A binding site made of greasy side chains interspersed with charged ones poses a chemical problem: a partner has to cover the nonpolar surface without stranding the polar groups beside it. The site here belongs to a DUF2188 domain-containing protein from Cellulomonadaceae, possibly one domain of the full protein, and the binder is a 121-residue nanobody.

The target sequence: MVQVHTVYEAYTWRNMVDGLQQGTPWTSRTTAVAEGRAIAIELACEHSVHDVDGSVLERRDYGAAEPGVWPGAMRYTA

The starting nanobody: EVQLVESGGGTVQPGGSLRLSCEVSGTFLFIYGQGWDRQAPGKQRELVATIGVLGKKNYADSVKGRFAISRDKDKNTVYLEMNNLKPEDTAVYYCDVRYVPDDDGEFTTSWGQGTQVTVSS

Numbering runs sequentially along each chain and follows no antibody scheme. All structures and outcomes here are computed rather than measured, with effects on binding judged from how each predicted interface scores.

At the start, the nanobody's CDR2 lies along a target helix at Ile39, Glu42 and Leu43. From CDR1, Phe30 covers the target's Trp26, Thr31, Ala34 and Glu35, while Phe107 in CDR3 meets its Ala34, Arg37 and Ala38. The binder's Tyr32, Thr50 and Arg98 gather at Trp70, in a target loop. Each round mutates the baseline, the best nanobody so far.

The first round, V100I+F107W, is inferior by the score. Both mutations enlarge CDR3 side chains. Trp107 reaches the same target residues as the phenylalanine, while Ile100 loses valine's faint touch on target Ala34. The pose shifts, and the binder's Phe30 leaves Thr31 and Ala34, so the added bulk may unsettle a neighboring loop.

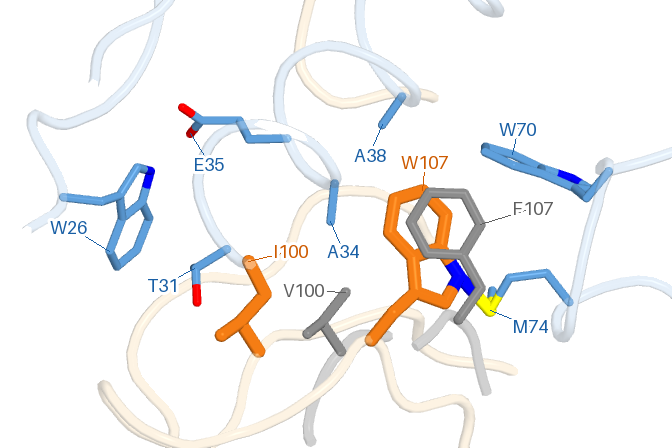
V100I+F107W near target Thr31, Ala34 and Ala38, with old side chains gray, new ones orange and target residues blue. Here and below, any dashes link polar atoms that lie close in one sampled model; only those that persist from model to model count as bonds in the text.

V53S+R98E also proves inferior. Val53 in CDR2 had rested against target Ile39, and Arg98 in CDR3 against Trp70. Serine offers less nonpolar surface, and glutamate is a poorer partner for an aromatic face than arginine. The mutant cannot be placed with confidence, however, so these explanations remain guesses.

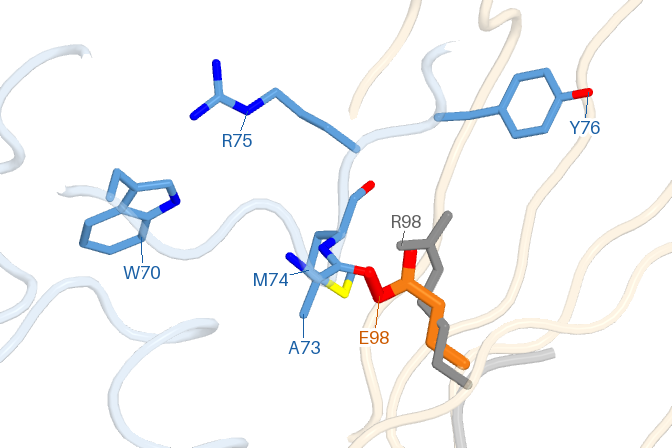
R98E beside target Trp70, Met74 and Tyr76.

With V53P+F107Y, the design is again inferior by the score, and its placement is uncertain. Proline constrains the CDR2 backbone where it had hydrogen-bonded to target Glu42, and tyrosine adds a hydroxyl to a ring that lay against alanines. Either could be responsible.

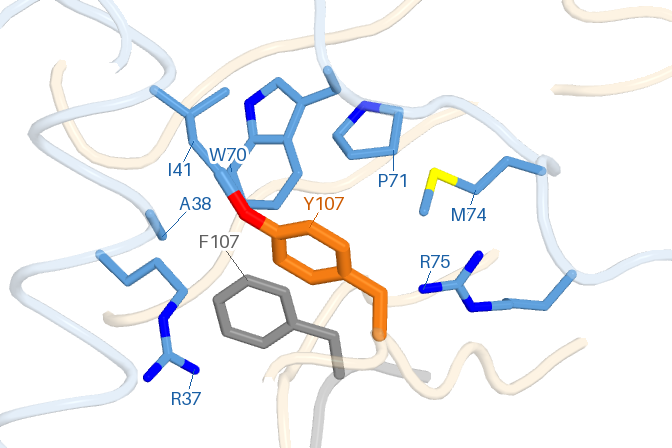
F107Y among target Arg37, Ala38 and Trp70.

Y32R+G55Y comes out about level with the baseline. In CDR1, Arg32 keeps tyrosine's contact with target Ala38 but trades Trp70 for Ile41. In CDR2, Tyr55 only grazes Glu42, where glycine made a backbone hydrogen bond, and Phe107 slips off the target's Ala34 and Arg37. The contacts do not explain why these losses cost so little.

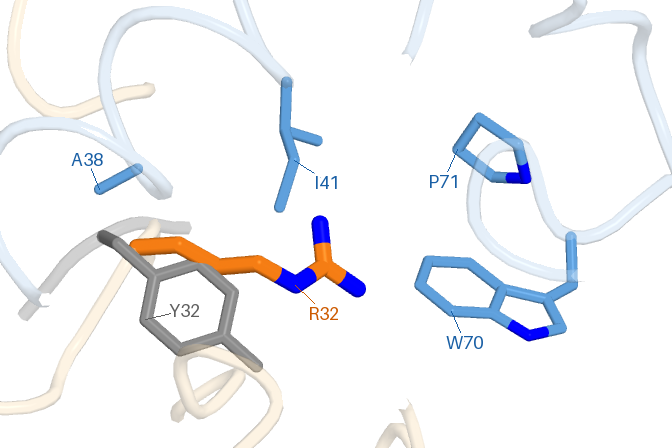
Y32R with target Ala38, Ile41 and Trp70.

L54S+K56N is far inferior. The binder's Leu54 had nestled among target Gln22, Ile39, Glu42 and Leu43, while Lys56 lay against Glu42. Removing both a nonpolar anchor and a positive charge near that glutamate plausibly undermines CDR2, though the model offers no reliable pose to check.

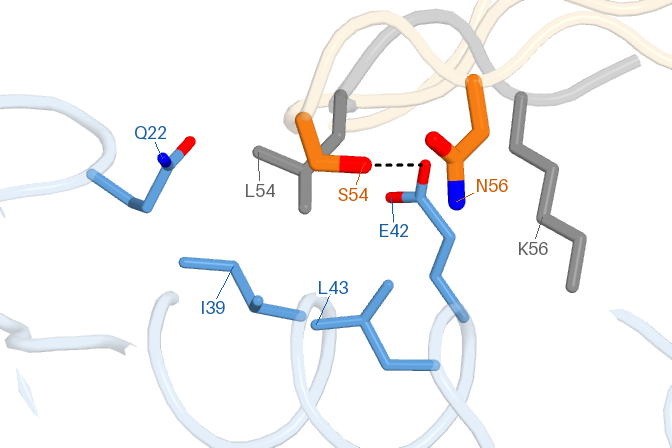
L54S+K56N facing target Gln22, Ile39, Glu42 and Leu43.

V53L, on its own, is superior by the score. Like valine, Leu53 touches target Ile39 and hydrogen-bonds to Glu42 through its backbone. With the partners unchanged, the likely gain is a snugger fit of the longer side chain against the helix. Leu53 joins the baseline.

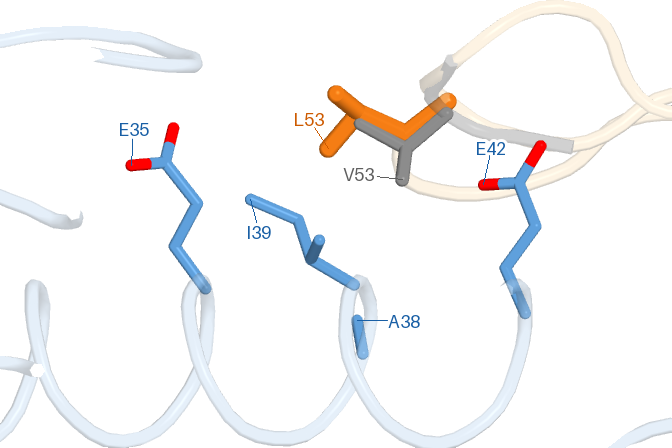
V53L alongside target Ile39 and Glu42.

The score rates Y32F+D103R inferior. Without its hydroxyl, the ring at binder position 32 leaves target Trp70 for Ala34 and Glu35, keeping Ala38. In CDR3, Asp103 had only brushed the target, whereas Arg103 makes backbone hydrogen bonds with its Arg60 and Tyr62 but sits near the like charge of Arg37. The pose moves, and Phe30 loses target Ala34 and Glu35. Repulsion and a disturbed CDR1 may outweigh the new bonds.

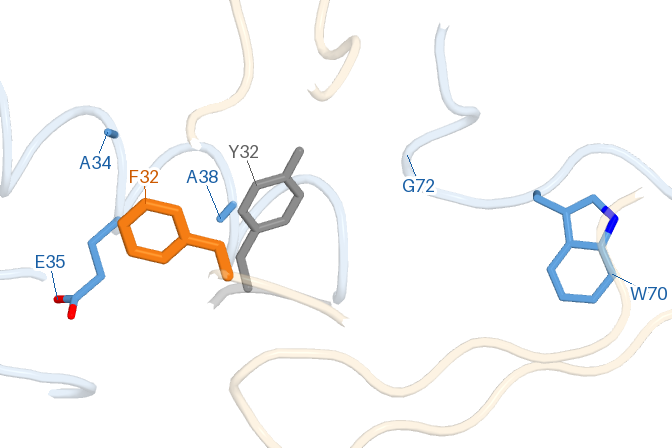
Y32F near target Ala34, Glu35, Ala38 and Trp70.

F107Q alone is inferior too. Glutamine barely reaches target Ala34, Arg37 and Ala38, which the phenyl ring had covered. The binder's Asp103 gains backbone hydrogen bonds to target Ser28 and Thr31, apparently too little to compensate. Small alanines leave a shallow nonpolar patch that probably suits a flat ring better than an amide.

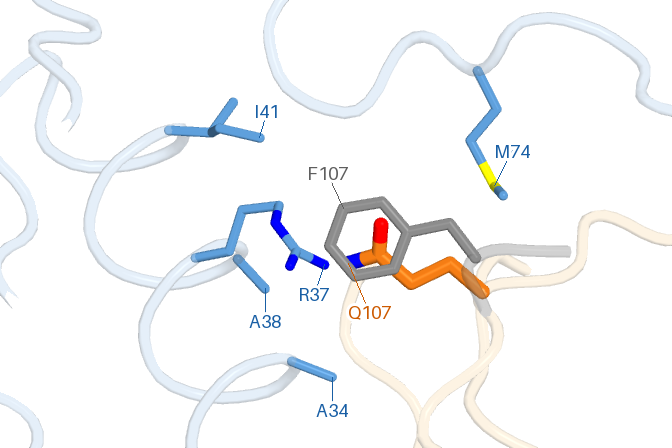
F107Q over target Ala34, Arg37 and Ala38.

Next, L29G+G55Y is inferior to the baseline. Stripping the side chain from Leu29 in CDR1 nearly erases its contact with target Trp26. Tyr55 keeps the backbone bond to Glu42 this time, but its neighbor Leu54 loses target Ile39. Nonpolar contact thins in both loops, and neither mutation can be singled out.

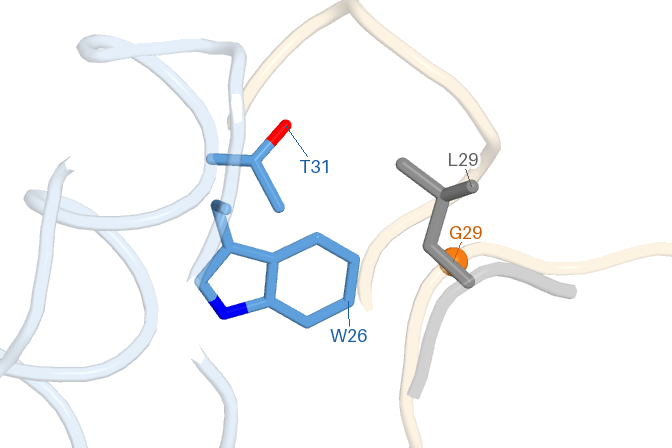
L29G next to target Trp26 and Thr31.

Y32A+G33V is superior by the score. Ala32 gives up target Ala38 but stays on Trp70, and Val33 reaches that tryptophan where glycine had no steady contact. The binder's Phe107 now touches it as well. Trimming the tyrosine may let nonpolar groups close around the indole ring. Both CDR1 mutations are carried forward, with the credit shared.

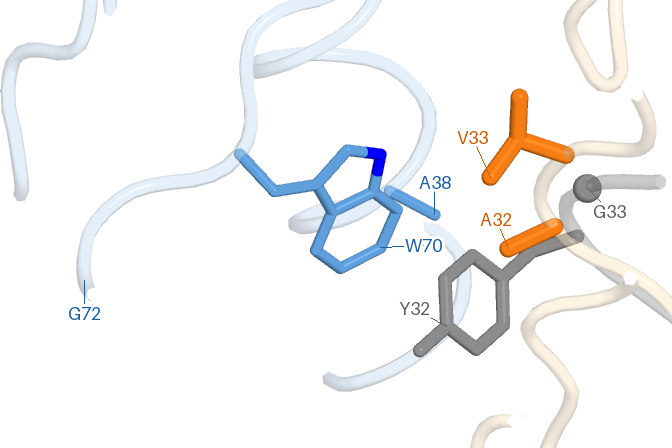
Y32A+G33V with target Ala38 and Trp70.

Against this new baseline, A32G+F107D is far inferior. Gly32 no longer holds target Trp70, and Asp107 keeps only Ala34, losing Ala38 and Trp70. The pose shifts, loosening the binder's Phe30 and Leu54. Deleting a methyl group while placing a charge on a nonpolar patch probably dismantles the cluster around the tryptophan.

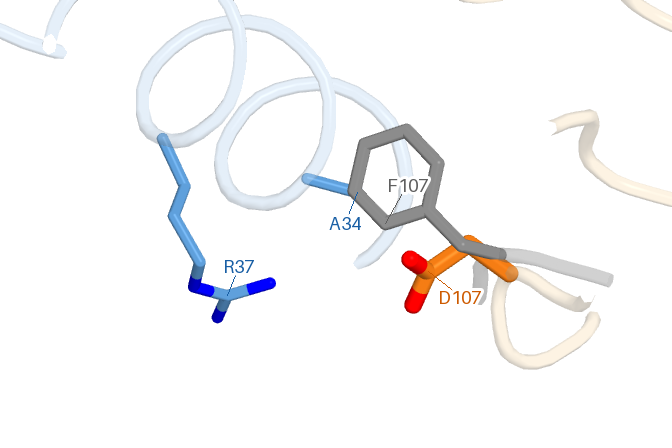
F107D near target Ala34 and Arg37, with the old binder laid onto the new pose.

The single mutation F107M yields an inferior design. Methionine retains target Trp70 but abandons Ala34 and Ala38, and the binder's Ala32 loses Trp70. Being hydrophobic seems insufficient here, since the flexible chain fails to bridge helix and loop as the ring does.

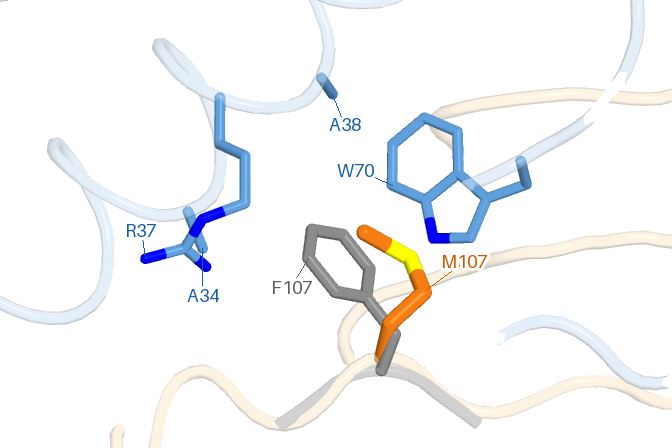
F107M with target Ala34, Ala38 and Trp70.

By the score, L54S+F107Q is far inferior. Ser54 hydrogen-bonds to target Glu42 but forfeits leucine's contacts with Gln22, Ile39 and Leu43, while Gln107 merely skims Ala38. In the shifted pose, the binder's Ala32 and Val33 both leave Trp70. F107Q cost less on its own, on an earlier baseline, which suggests that losing Leu54 adds to the damage.

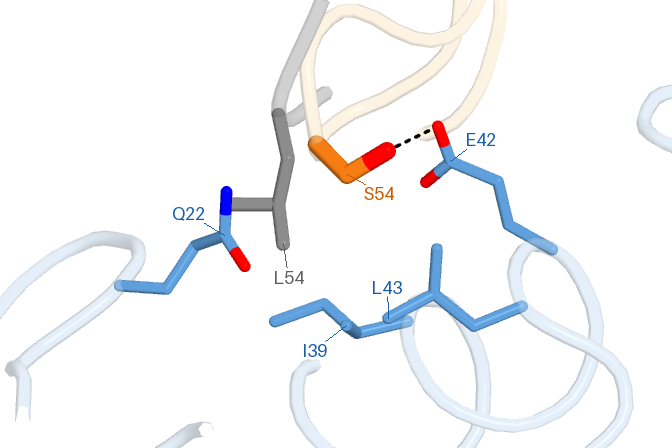
L54S facing target Gln22, Ile39, Glu42 and Leu43.

L29K+N58Y roughly ties, and the baseline stays. Lys29 still lies against target Trp26, presumably through its long carbon chain, and also reaches Thr31. In CDR2, Tyr58 settles against target Gly68, which asparagine hardly met. The binder's Asp103 gains a hydrogen bond to Thr31, but Leu53 loses target Ile39, so gains and losses may cancel.

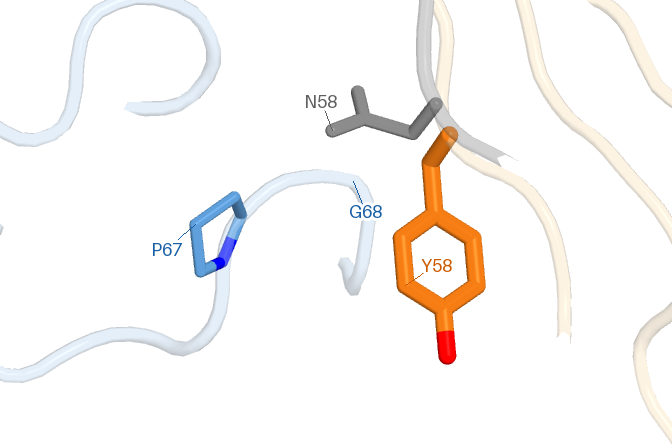
N58Y beside target Pro67 and Gly68.

F30L+L53Y is inferior by the score. Leu30 keeps only target Glu35 from the broad patch that phenylalanine covered. Tyr53 retains Ile39, adds Ala38 and hydrogen-bonds to Glu35, but the pose shifts, and the binder's Leu29, Ala32 and Leu54 lose target Trp26, Trp70 and Gln22, respectively. A locally richer contact may come at the expense of the overall fit.

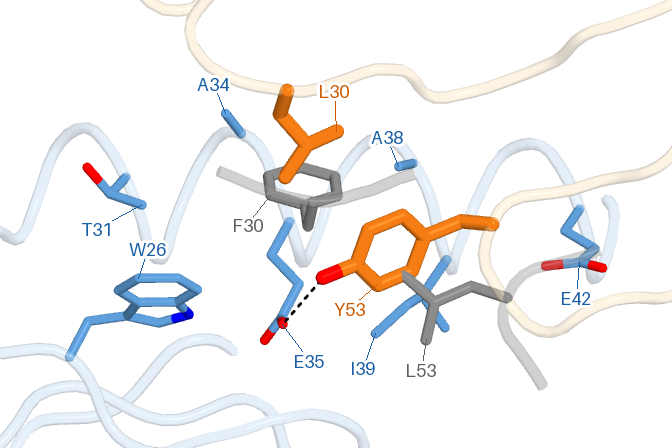
F30L+L53Y among target Trp26, Glu35, Ala38 and Ile39.

L29S+L53S turns out far inferior. Ser29 still touches target Trp26, whereas Ser53 swaps the contact with Ile39 for an extra hydrogen bond to Glu42. Position 53 is the likelier cause, as a hydroxyl cannot cover nonpolar surface the way leucine does, but the pairing leaves that unproven.

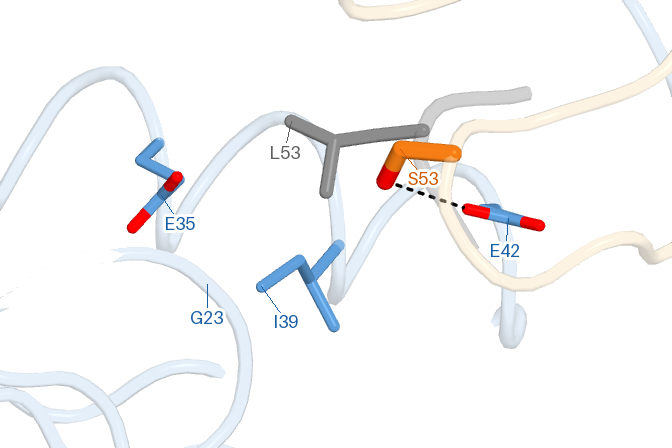
L53S near target Ile39 and Glu42.

V33R leaves the score about unchanged and is not kept. Arg33 makes no steady target contact, and the binder's Ala32 and Arg98 also leave Trp70. Its Leu47, Thr50 and Ala60 take up the tryptophan instead. Trp70 apparently accepts more than one set of partners, so valine itself seems dispensable.

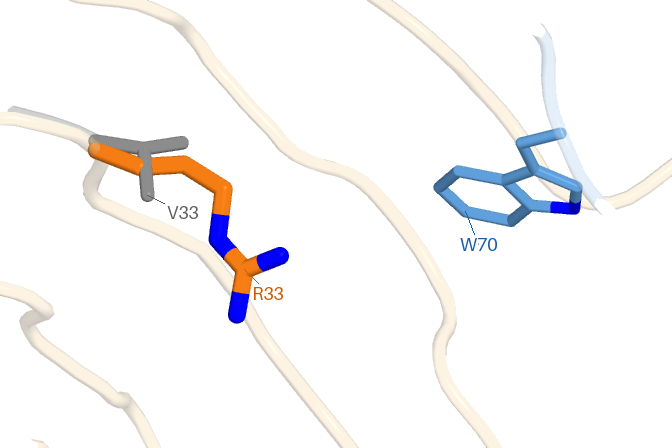
V33R with target Trp70.

The best design overall carries Y32A+G33V+V53L. It is far superior to the start by the score, although its predicted interface is only moderately confident and real binding is unknown.

The final nanobody: EVQLVESGGGTVQPGGSLRLSCEVSGTFLFIAVQGWDRQAPGKQRELVATIGLLGKKNYADSVKGRFAISRDKDKNTVYLEMNNLKPEDTAVYYCDVRYVPDDDGEFTTSWGQGTQVTVSS

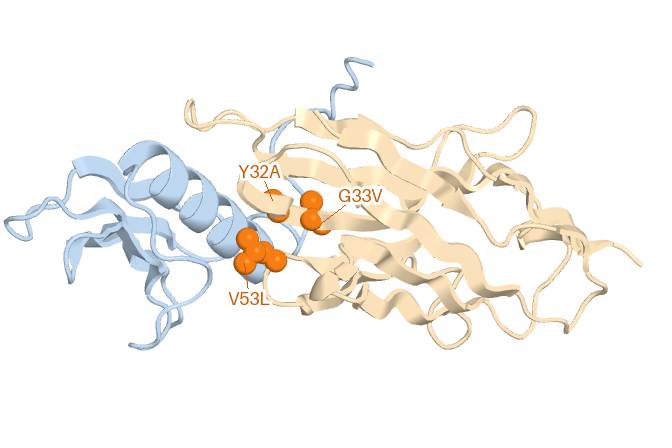
The final complex, with the target pale blue, the binder pale orange and side chains that differ from the start as orange spheres.

For this target, the predictions favor well-fitted nonpolar side chains around a hydrogen-bonded backbone. In CDR2, they favor leucines at 53 and 54 against the target's Ile39 and Leu43, with the backbone from 53 to 56 bonding to Glu42. Phenylalanine at binder position 107 bridges the target's Ala34, Ala38 and Trp70, and even methionine falls short there. Phe30 covers the patch from target Trp26 to Glu35, though it is never tested alone. Around Trp70, the favored arrangement is a small alanine at binder position 32 with Val33 and Arg98 nearby. Position 33 tolerates arginine, and 29 appears to accept lysine.

The predictions argue against serine at 53 or 54, even when it adds a hydrogen bond, and against polar or charged replacements at 107. They also suggest, less firmly, avoiding a positive charge near the target's Arg37 and extra bulk that pushes the other loops out of place.